The target is a profilin superfamily protein from Hexamita inflata, possibly one domain of a longer protein, and profilins are best known for binding actin. The binder is a nanobody of 123 residues. No laboratory has tested any of this: the structures are computed, and each effect is judged by how well a structure prediction model rates the interface. Both chains are numbered sequentially from their first residue, so the nanobody numbers follow no antibody scheme.

Target sequence: MISTGYAIMTIEEQKCNILTQNNIKFDEQNLLKLLVTREQAITIGMKINDQRYEVYQYEKKDGELQIQGRTQSMESGFAVVVIDKHLAITYYDYPLLAPSCIKWVKEQLIQVMKK

Starting nanobody: QVQLQESGGGLVQAGGSLRLSCAASERSSSIKEMGWFRQAPGREREFLAQINVILGLTYYAESVKDRTTISRDNAKNTVYLEMNNLNADDTGIYFCAASREWDPLDPDEVDYWGQGTQVTVSS

Structure prediction before any mutation:
């Protein structure tokens, strides 16, 4: 496991269906609002385990959506990956780095999609 | 090629409501967003509403959000626009739009446009 914590879910009709959750707490409505627009994601940010993360990246790649953020201190980051109706969210504390954690959680997401 | 066909336009009395439909010619898994724009004579196209057809998430322009609803029927590849309490400023051509990108529909990033349907509001 290459993240501090993560969850994998499906989203249907604006509801989260959690499939796996490990060492992470978040508000599902906060997460759903994060997915609506880039402007809204940057404006509202994300709260994970009582820490506030600011979004700094909102990217579309080959049919997937990736959102990245960090705490004001920059000692913790988070990422969201959405492929079709499946979503993975993770956070990673220093010294874990975004590229490795995102790659790992995306691999977990893809494995769930194959089932 | 996806083709979008609007229907439901026409003449409406002020204070009334409209319900527009936009049918896509085929199911396409690459389409992420569908939505509606309108264009009054002499003005630029104005965004009204969008829906993410995968997740069901909606987004509305501030000017119309209190009287507008966008919805979908994925079995029919159709999205709907309902708008209440119409006035003369709502007169124009209403366009369906679709995008293969995540994000609010930007006119410059729309992949498919419908031909448009005229809505005319009379007093």
């Amino acid at each position: 496991m290459i993240s501090t914590g993560y969850a994998i879910m499906t989203i249907e009709e604006q509801k989260c269906n959690i499939l796996t959750q490990n060492n992470i707490k978040f508000d599902e409505q906060n997460l759903l609002k994060l997915l609506v627009t880039r402007e809204q994601a940057i404006t509202i940010g994300m709260k994970i385990n009582d820490q506030r993360y600011e979004v700094y990246q909102y990217e579309k790649k080959d049919g997937e959506l990736q959102i990245q953020g960090r705490t004001q201190s920059m000692e913790s980051g988070f990422a969201v990956v959405v492929i079709d109706k499946h979503l993975a969210i993770t956070y990673y504390d220093y010294p874990l780095l975004a590229p490795s954690c995102i790659k790992w959680v995306k691999e977990q997401l893809i494995q769930v999609m194959k089932k | 090629q996806v083709q979008l066909q609007e229907s439901g336009g026409g003449l409406v009395q002020a204070g009334g409501s409209l319900r527009l439909s936009c049918a896509a010619s085929e199911r396409s898994s690459s389409i992420k967003e569908m939505g509606w724009f309108r264009q009054a004579p002499g003005r630029e196209r104005e965004f009204l509403a969008q829906i993410n057809v995968i997740l069901g998430l909606t987004y509305y322009a501030e000017s119309v959000k209190d009287r507008t609803t966008i919805s979908r029927d994925n079995a029919k590849n159709t999205v709907y626009l309902e708008m209440n309490n119409l006035n003369a400023d709502d007169t124009g051509i209403y366009f369906c739009a679709a995008s293969r990108e995540w994000d609010p529909l930007d006119p410059d990033e729309v992949d498919y446009w419908g031909q448009g349907t005229q809505v005319t509001v009379s007093s």

How does the starting design sit? In the model, its second CDR loop does much of the work. Leu57 rests against the target's Gln14, Leu32, Leu35 and Val36, Leu55 against Ile11 and Lys85, and Ile54 against Asp84 and Lys85. The backbone of Gly56 hydrogen-bonds to Gln14, and Tyr59 covers Val36 and Thr37. In the third CDR loop, Trp102 lies on Lys60, Leu65 and Val82, its backbone hydrogen-bonds to Lys60, and its side chain bonds to the backbone of Gly63. Asp103 and Glu109 form salt bridges with Lys60, Glu101 and Pro104 touch Lys60 and Thr37 respectively, and framework Arg72 pairs with Glu13. Lys32, in the first CDR loop, meets Gly63. So the target offers a nonpolar surface with charged residues among it. Which binder side chains suit it?

Trial 1 changes two residues of the third CDR loop, with proline 104 to arginine and aspartate 108 to asparagine. What do these mutations do together?

Result: predicted binding is much stronger, and both mutations join the parent sequence. Pro104 touches the target's Thr37, while Arg104 only grazes Thr37 and Glu39. Residue 108 has no steady target contact before or after. These contacts don't account for so large a gain, and the pair can't be separated.

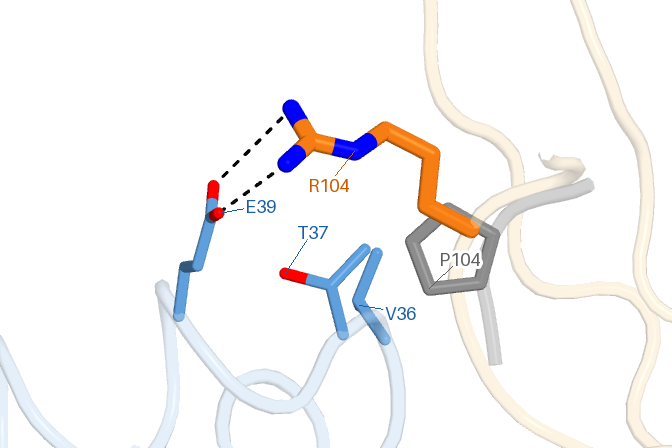
Proline 104 to arginine, with the old side chain in gray, the new one in orange and the target's Val36, Thr37 and Glu39 in blue. Here and below, any dashes link polar atoms that lie close in one sampled model; the description keeps to bonds found in a majority of the models.

Trial 2 takes one residue from each of two loops: leucine 55 to tyrosine and tryptophan 102 to isoleucine. Can the interface accept both?

Result: the pair is predicted to diminish binding greatly, so the parent sequence stands. There, Leu55 touches Ile11 and Leu35 and shares a backbone hydrogen bond with Gln14, while Trp102 covers Lys60, Leu65 and Val82 and bonds to Gly63. The model finds no dependable placement for the variant. Isoleucine is smaller than tryptophan and has no aromatic ring, which may cost contact.

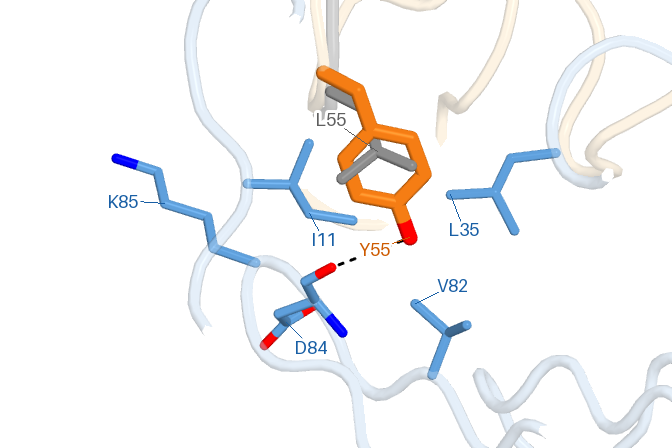
Leucine 55 to tyrosine, near the target's Ile11, Leu35, Val82, Asp84 and Lys85.

Trial 3 stays in the second CDR loop, with leucine 57 to proline and threonine 58 to valine. How much does the identity of these neighbors matter?

Result: predicted binding is weaker, and neither mutation is kept. Leu57 reaches Gln14, Leu32, Leu35 and Val36, whereas Pro57 keeps only Gln14. Residue 58 grazes Val36 either way. The likely reason is the nonpolar contact lost at 57, though the two changes are made together.

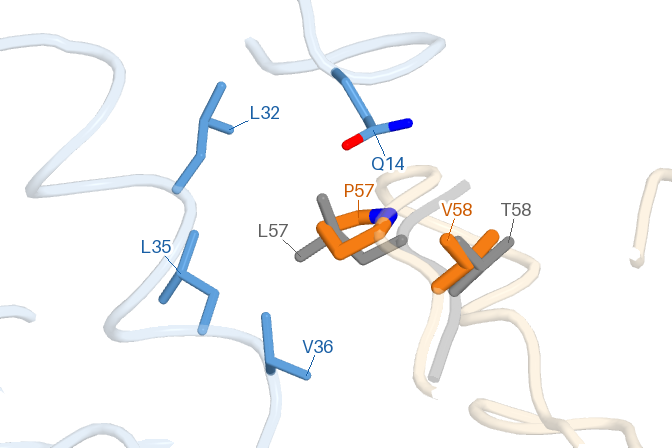
Leucine 57 to proline and threonine 58 to valine, beside the target's Gln14, Leu32, Leu35 and Val36.

Trial 4 pairs isoleucine 54 to leucine with glycine 56 to glutamine, also in the second CDR loop. What follows from a subtle swap beside a larger one?

Result: predicted binding is stronger, and both mutations are carried forward. Ile54 lies on Asp84 and Lys85; Leu54 instead meets Ile11, Glu12 and Lys85, with a backbone hydrogen bond to Glu13. Gln56 trades a backbone bond to Gln14 for contact with Glu13. Elsewhere, Glu101 gains Lys61 and the backbone of Asp62, and Asn74 bonds to Glu13, while Arg72 loses its salt bridge there. Contacts are both won and lost, so the cause stays open.

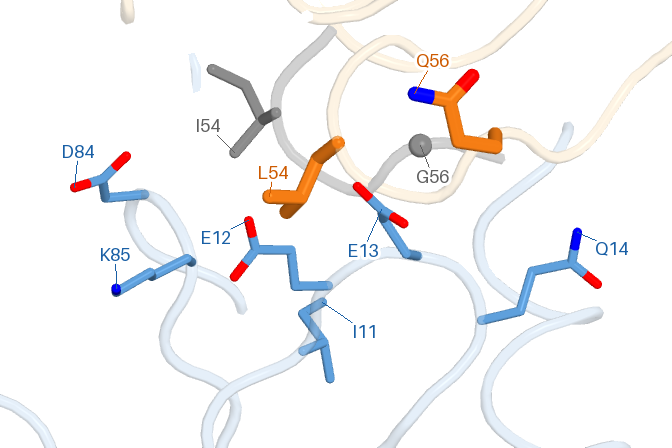
Isoleucine 54 to leucine and glycine 56 to glutamine, near the target's Ile11, Glu12, Glu13, Gln14, Asp84 and Lys85.

Trial 5 combines leucine 54 to phenylalanine, threonine 58 to serine, tyrosine 59 to leucine and aspartate 103 to threonine. What becomes of the interface?

Result: predicted binding is much weaker, and the parent sequence is unchanged. In it, Leu54 contacts Ile11, Glu12 and Lys85, Tyr59 contacts Thr37, and Thr58 grazes Val36. Asp103 touches Thr37, Arg38 and Tyr58, bonds to Arg38's backbone and forms a salt bridge with Lys60. The variant has no reliable pose. Threonine carries no charge to pair with Lys60, a plausible part of the loss.

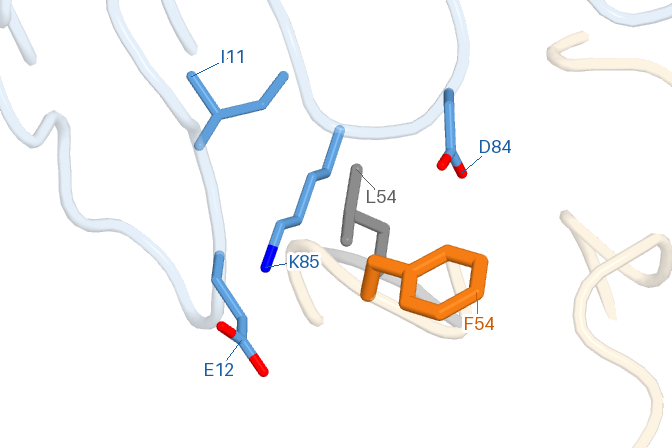
Leucine 54 to phenylalanine, laid onto the parent's pose near the target's Ile11, Glu12, Asp84 and Lys85.

Trial 6 introduces serine 29 to glutamate, leucine 57 to tyrosine, tryptophan 102 to tyrosine and aspartate 103 to tyrosine. Does the target welcome more aromatic rings?

Result: this set is predicted to reduce binding sharply, and none of it is adopted. Ser29 only grazes Asp84, but Leu57 covers Gln14, Leu32 and Val36, Trp102 covers Leu35, Leu65 and Val82, and Asp103 holds Lys60. None of the new side chains is placed with confidence. Tyrosine at 103 gives up the negative charge facing Lys60, which probably hurts.

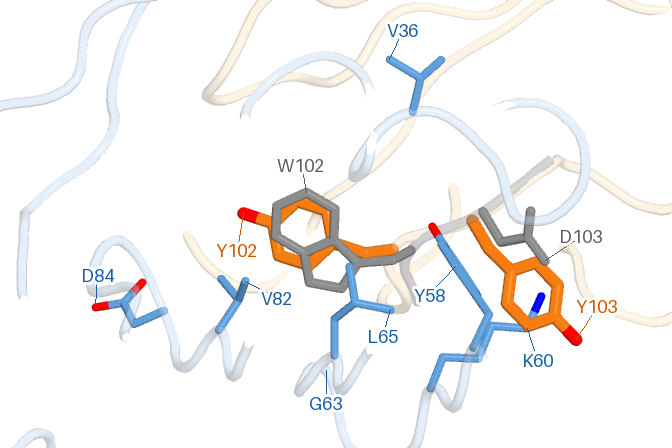
Tryptophan 102 to tyrosine and aspartate 103 to tyrosine, laid onto the parent's pose near the target's Val36, Tyr58, Lys60, Gly63, Leu65, Val82 and Asp84.

Trial 7 makes two residues more polar: leucine 55 to lysine and tryptophan 102 to glutamine. How does the site respond?

Result: predicted binding falls steeply, and the parent sequence remains. Leu55 sits against Ile11 and Leu35, and Trp102 against Leu35, Leu65 and Val82. With both replaced, the model can't settle on a pose. Polar side chains probably suit these nonpolar neighbors poorly, but the two losses can't be weighed separately.

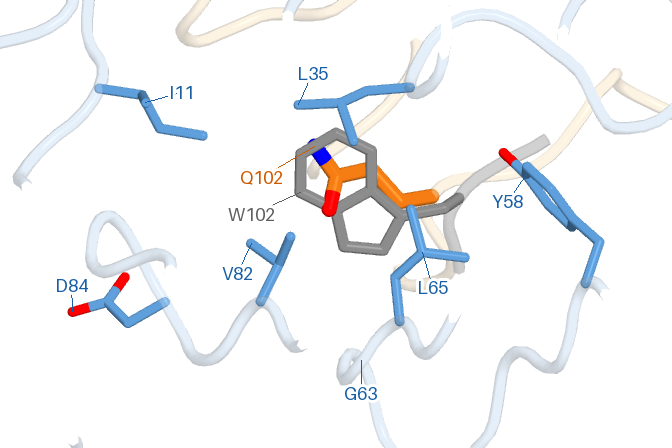
Tryptophan 102 to glutamine, laid onto the parent's pose near the target's Ile11, Leu35, Tyr58, Gly63, Leu65, Val82 and Asp84.

Trial 8 tests leucine 57 to serine with aspartate 103 to lysine. What does reversing a charge do here?

Result: the pair is predicted to weaken binding severely, so neither change is retained. Asp103 forms a salt bridge with Lys60 and also touches Arg38. Lys103 would bring positive charge towards positive charge, a likely source of repulsion. Leu57's contacts with Leu32 and Val36 are also at stake, and no trustworthy new pose appears.

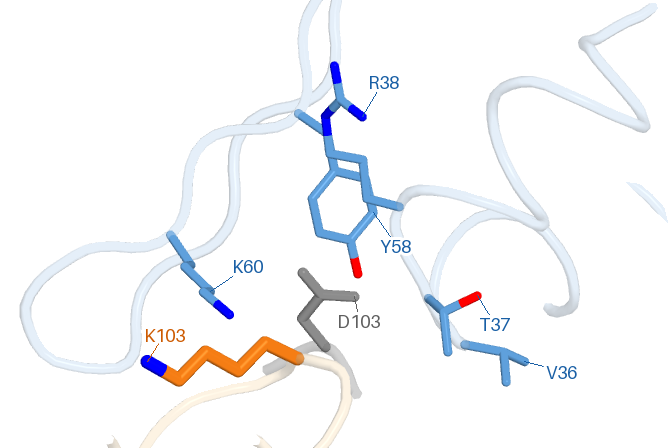
Aspartate 103 to lysine, laid onto the parent's pose near the target's Val36, Thr37, Arg38, Tyr58 and Lys60.

Trial 9 brings leucine 54 to phenylalanine, leucine 57 to lysine, tyrosine 59 to arginine and arginine 100 to leucine. Can the second CDR loop carry this new mix?

Result: predicted binding is far weaker, and the parent sequence holds. Leu54 touches Ile11, Glu12 and Lys85, Leu57 touches Gln14, Leu32 and Val36, Tyr59 touches Thr37, and Arg100 just brushes Gly63. The replacements have no well-defined contacts. A charged lysine is probably a poor partner for Leu32 and Val36, though three other mutations come with it.

Trial 10 joins glutamine 56 to glutamate with aspartate 103 to isoleucine. What happens when one negative charge arrives and another leaves?

Result: a large drop in predicted binding, and both mutations are set aside. Gln56 lies against Glu13, and Asp103 pairs with Lys60 while bonding to the backbone of Arg38. The variant's pose is uncertain. Isoleucine can't form that salt bridge, which may explain part of the fall.

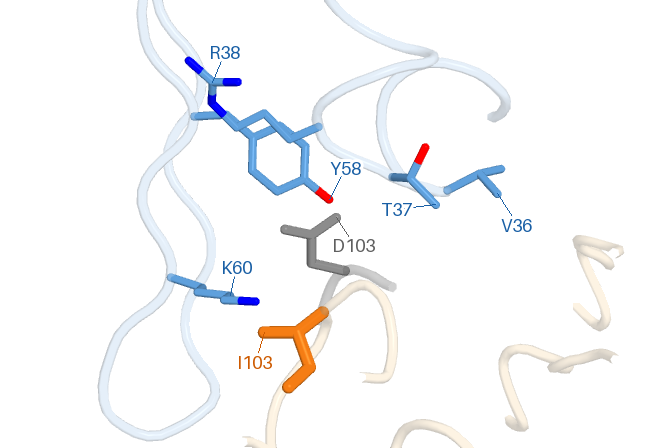
Aspartate 103 to isoleucine, laid onto the parent's pose near the target's Val36, Thr37, Arg38, Tyr58 and Lys60.

Trial 11 alters leucine 54 to asparagine, leucine 57 to phenylalanine, glutamate 101 to isoleucine and aspartate 103 to asparagine. Does the interface need its acidic residues?

Result: the four together are predicted to diminish binding greatly, and the parent sequence continues. Glu101 touches Lys61 and bonds to the backbone of Asp62 and Gly63, despite sitting close to Asp62's like charge. Asp103 pairs with Lys60. Losing both negative charges near two lysines is a reasonable suspect, but Leu54 and Leu57 also change, and the model offers no firm pose.

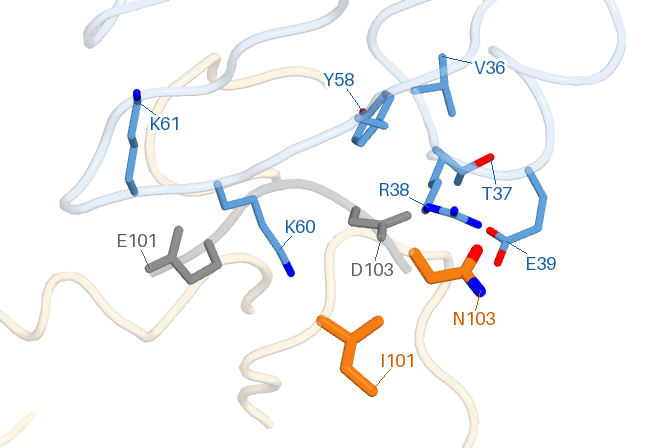
Aspartate 103 to asparagine and glutamate 101 to isoleucine, near the target's Val36, Thr37, Arg38, Glu39, Tyr58, Lys60 and Lys61.

Trial 12 has glutamine 50 to threonine, tyrosine 59 to arginine, glutamate 101 to glutamine and tryptophan 102 to glutamine. What is the combined effect?

Result: predicted binding is much weaker, and nothing is carried forward. Gln50 merely brushes Val36 and Tyr59 meets Thr37, while Glu101 contacts Lys61 and Trp102 spans Leu35, Leu65 and Val82. The new arrangement is not resolved reliably. Glutamine lacks tryptophan's broad aromatic surface, a probable handicap at 102.

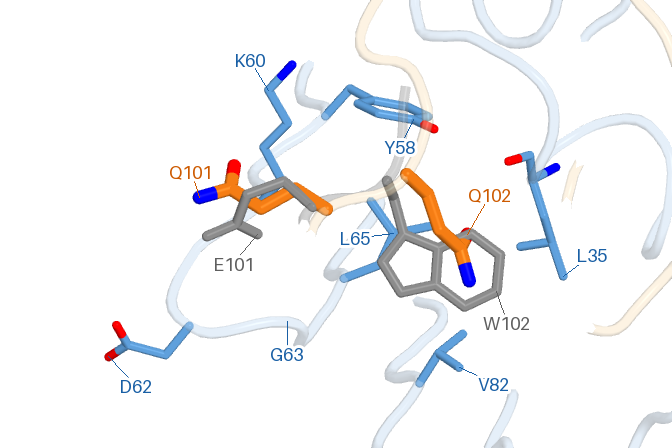
Tryptophan 102 to glutamine and glutamate 101 to glutamine, laid onto the parent's pose near the target's Leu35, Tyr58, Lys60, Asp62, Gly63, Leu65 and Val82.

Trial 13 sets leucine 55 to glutamate beside leucine 57 to phenylalanine. Do a charge and a ring fit where two leucines sit?

Result: the pair is predicted to cut binding heavily, leaving the parent sequence in place. Leu55 lies on Ile11 and Leu35, and Leu57 on Gln14, Leu32 and Val36. Neither replacement gets a dependable position. A charged glutamate probably fits poorly beside Ile11 and Leu35; the share owed to Phe57 is unknown.

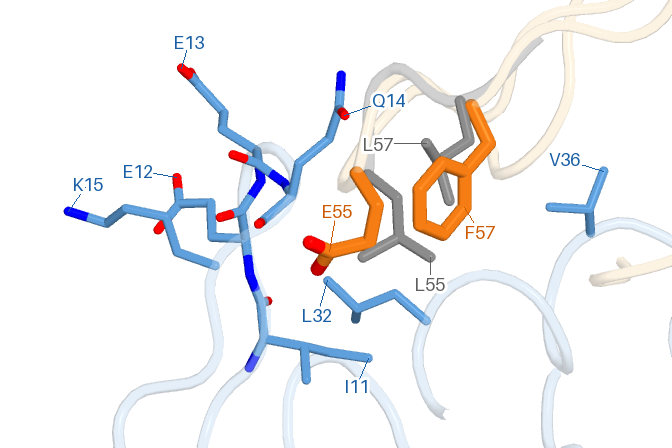
Leucine 55 to glutamate and leucine 57 to phenylalanine, laid onto the parent's pose near the target's Ile11, Glu12, Glu13, Gln14, Lys15, Leu32 and Val36.

Trial 14 combines leucine 54 to isoleucine with leucine 57 to aspartate. Which contacts survive?

Result: predicted binding is weaker, and the parent sequence stays. Ile54 keeps Ile11, Lys85 and the backbone bond with Glu13, exchanging Glu12 for Asp84. Asp57 hydrogen-bonds to Gln14 and still touches Val36, but loses Leu32. Charged aspartate is probably a poor substitute for leucine on this nonpolar surface.

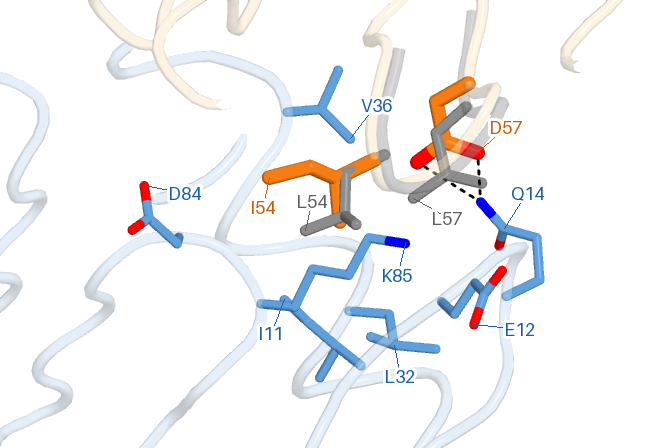
Leucine 54 to isoleucine and leucine 57 to aspartate, near the target's Ile11, Glu12, Gln14, Leu32, Val36, Asp84 and Lys85.

Trial 15 mutates leucine 55 to isoleucine, leucine 57 to methionine, tyrosine 59 to valine and tryptophan 102 to glutamine. Is keeping three positions nonpolar enough?

Result: predicted binding is far weaker, and all four mutations are dropped. Leu55, Leu57 and Tyr59 together touch Ile11, Gln14, Leu32, Leu35, Val36 and Thr37, and Trp102 adds Leu65 and Val82. The variant's pose is unsettled. The loss of the tryptophan ring may weigh most, but this set can't prove it.

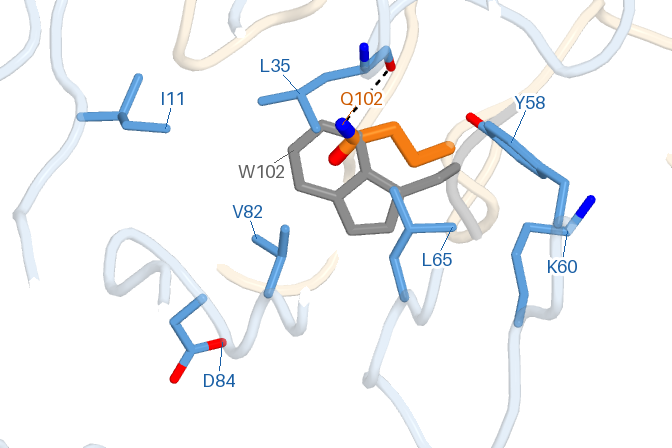
Tryptophan 102 to glutamine, near the target's Ile11, Leu35, Tyr58, Lys60, Leu65, Val82 and Asp84.

Trial 16 tries leucine 54 to methionine, leucine 57 to isoleucine, aspartate 103 to asparagine and arginine 104 to tyrosine. How do these closer relatives and one new ring perform?

Result: they are predicted to weaken binding greatly, and the parent sequence persists. Arg104 only grazes Val36, Thr37 and Lys60, whereas Asp103 has its salt bridge with Lys60. Asparagine is close to aspartate in size but neutral, so the missing charge is a likely contributor. The model gives no reliable new contacts.

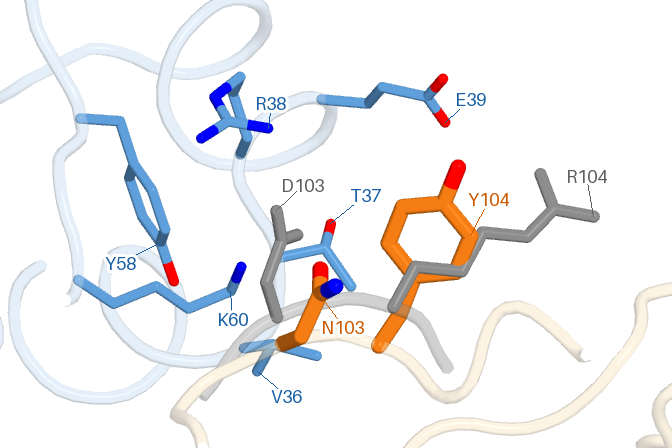
Aspartate 103 to asparagine and arginine 104 to tyrosine, near the target's Val36, Thr37, Arg38, Glu39, Tyr58 and Lys60.

Trial 17 couples leucine 57 to methionine with aspartate 103 to leucine. Can nonpolar side chains serve at both places?

Result: predicted binding drops by a large margin, and neither mutation is kept. Leu57 meets Gln14, Leu32 and Val36; Asp103 meets Thr37, Arg38, Tyr58 and Lys60. No confident arrangement replaces them. Leucine at 103 can't pair with Lys60's charge, which probably matters.

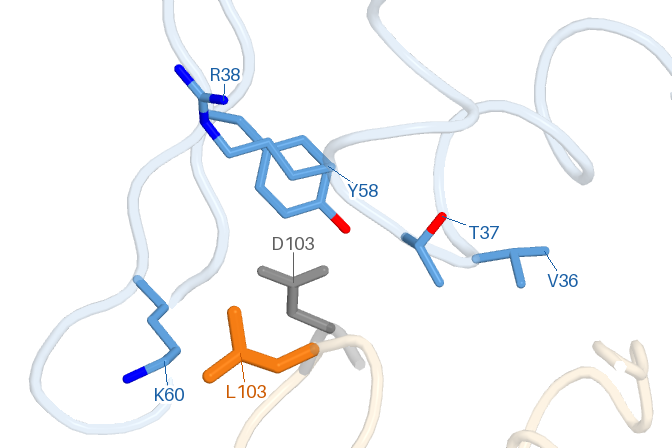
Aspartate 103 to leucine, near the target's Val36, Thr37, Arg38, Tyr58 and Lys60.

Trial 18 enlarges several side chains, with leucine 55 to tryptophan, tyrosine 59 to tryptophan and aspartate 103 to tyrosine, and adds lysine 32 to isoleucine. Is there room for them?

Result: predicted binding is much weaker, and the parent sequence survives intact. Lys32 touches Gly63, Leu55 touches Ile11 and Leu35, and Tyr59 touches Thr37, while Asp103 pairs with Lys60. The variant can't be placed dependably. Bulk may be a problem, but the set doesn't show at which position.

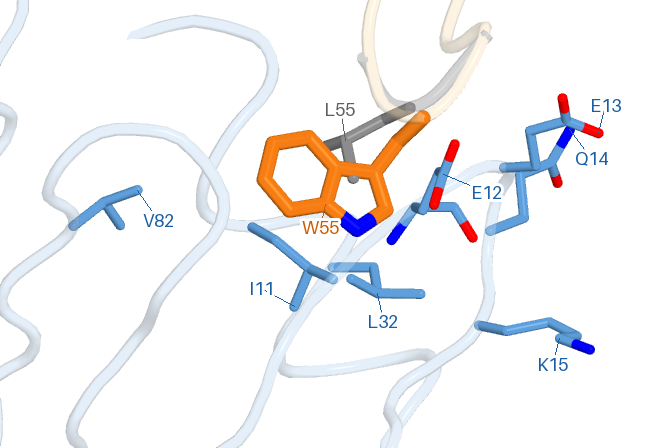
Leucine 55 to tryptophan, laid onto the parent's pose near the target's Ile11, Glu12, Glu13, Gln14, Lys15, Leu32 and Val82.

Trial 19 rewrites much of the second CDR loop: leucine 54 to isoleucine, leucine 55 to phenylalanine, glutamine 56 to glycine and tyrosine 59 to phenylalanine. What does the set achieve?

Result: it is predicted to boost binding, and all four mutations enter the parent sequence. Phe55 keeps Ile11, Leu35 and the backbone bond with Gln14, and adds Val82 and Lys85. Phe59 touches Val36 as well as Thr37. Ile54 retains only Lys85, and Gly56 regains its backbone bond to Gln14. Leu57 recovers Leu35 and Arg72 its salt bridge with Glu13, though Trp102 loses Leu35 and Glu101 loses Lys61. Phenylalanine's larger nonpolar surface at 55 probably helps, but no trial isolates it.

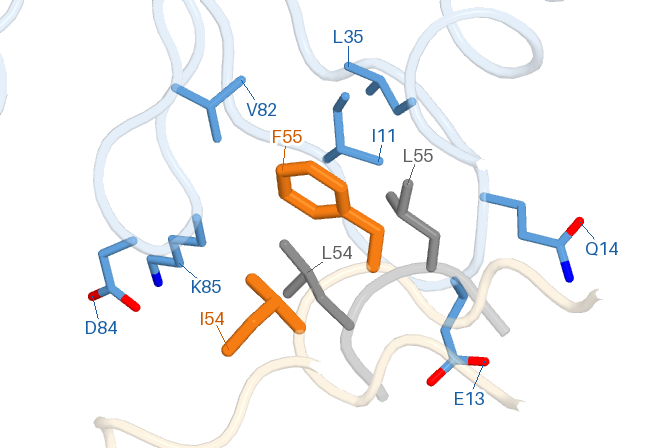
Leucine 55 to phenylalanine and leucine 54 to isoleucine, near the target's Ile11, Glu13, Gln14, Leu35, Val82, Asp84 and Lys85.

That last parent sequence is the overall best, with predicted binding much stronger than the start. Positions 54 and 56 are back to their original isoleucine and glycine, so it differs from the start at four places: Phe55, Phe59, Arg104 and Asn108.

Final nanobody: QVQLQESGGGLVQAGGSLRLSCAASERSSSIKEMGWFRQAPGREREFLAQINVIFGLTFYAESVKDRTTISRDNAKNTVYLEMNNLNADDTGIYFCAASREWDRLDPNEVDYWGQGTQVTVSS

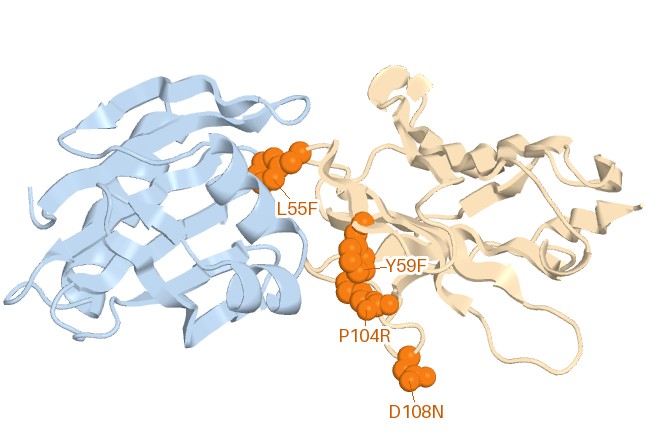
The whole final complex, with the target in pale blue, the binder in pale orange and the side chains that differ from the start as orange spheres.

What, then, does this target want from a binder? The predictions favor a nonpolar second CDR loop. Position 55 does best with phenylalanine against Ile11, Leu35, Val82 and Lys85; tyrosine, lysine, glutamate, isoleucine and tryptophan all appear in losing sets. Position 57 favors leucine against Gln14, Leu32, Leu35 and Val36, and no substitute there, polar or nonpolar, belongs to a winning set. Position 59 favors an aromatic ring of moderate size, tyrosine or phenylalanine, near Val36 and Thr37. Position 54 accepts isoleucine or leucine, and position 56 glycine or glutamine, depending on their companions.

In the third CDR loop, the predictions favor tryptophan at 102, over Leu65 and Val82, and a negatively charged aspartate at 103, facing Lys60. Every set that replaces either one loses heavily, so both are best left alone. Arginine at 104 and asparagine at 108 come with a large gain that their contacts don't explain.

What is best avoided is charge or strong polarity at 55 and 57, loss of the ring at 102, and loss of the negative charge at 103. Since every trial changes at least two residues, these are patterns across sets and not proven single effects. Testing the mutations one at a time would show which of them matter.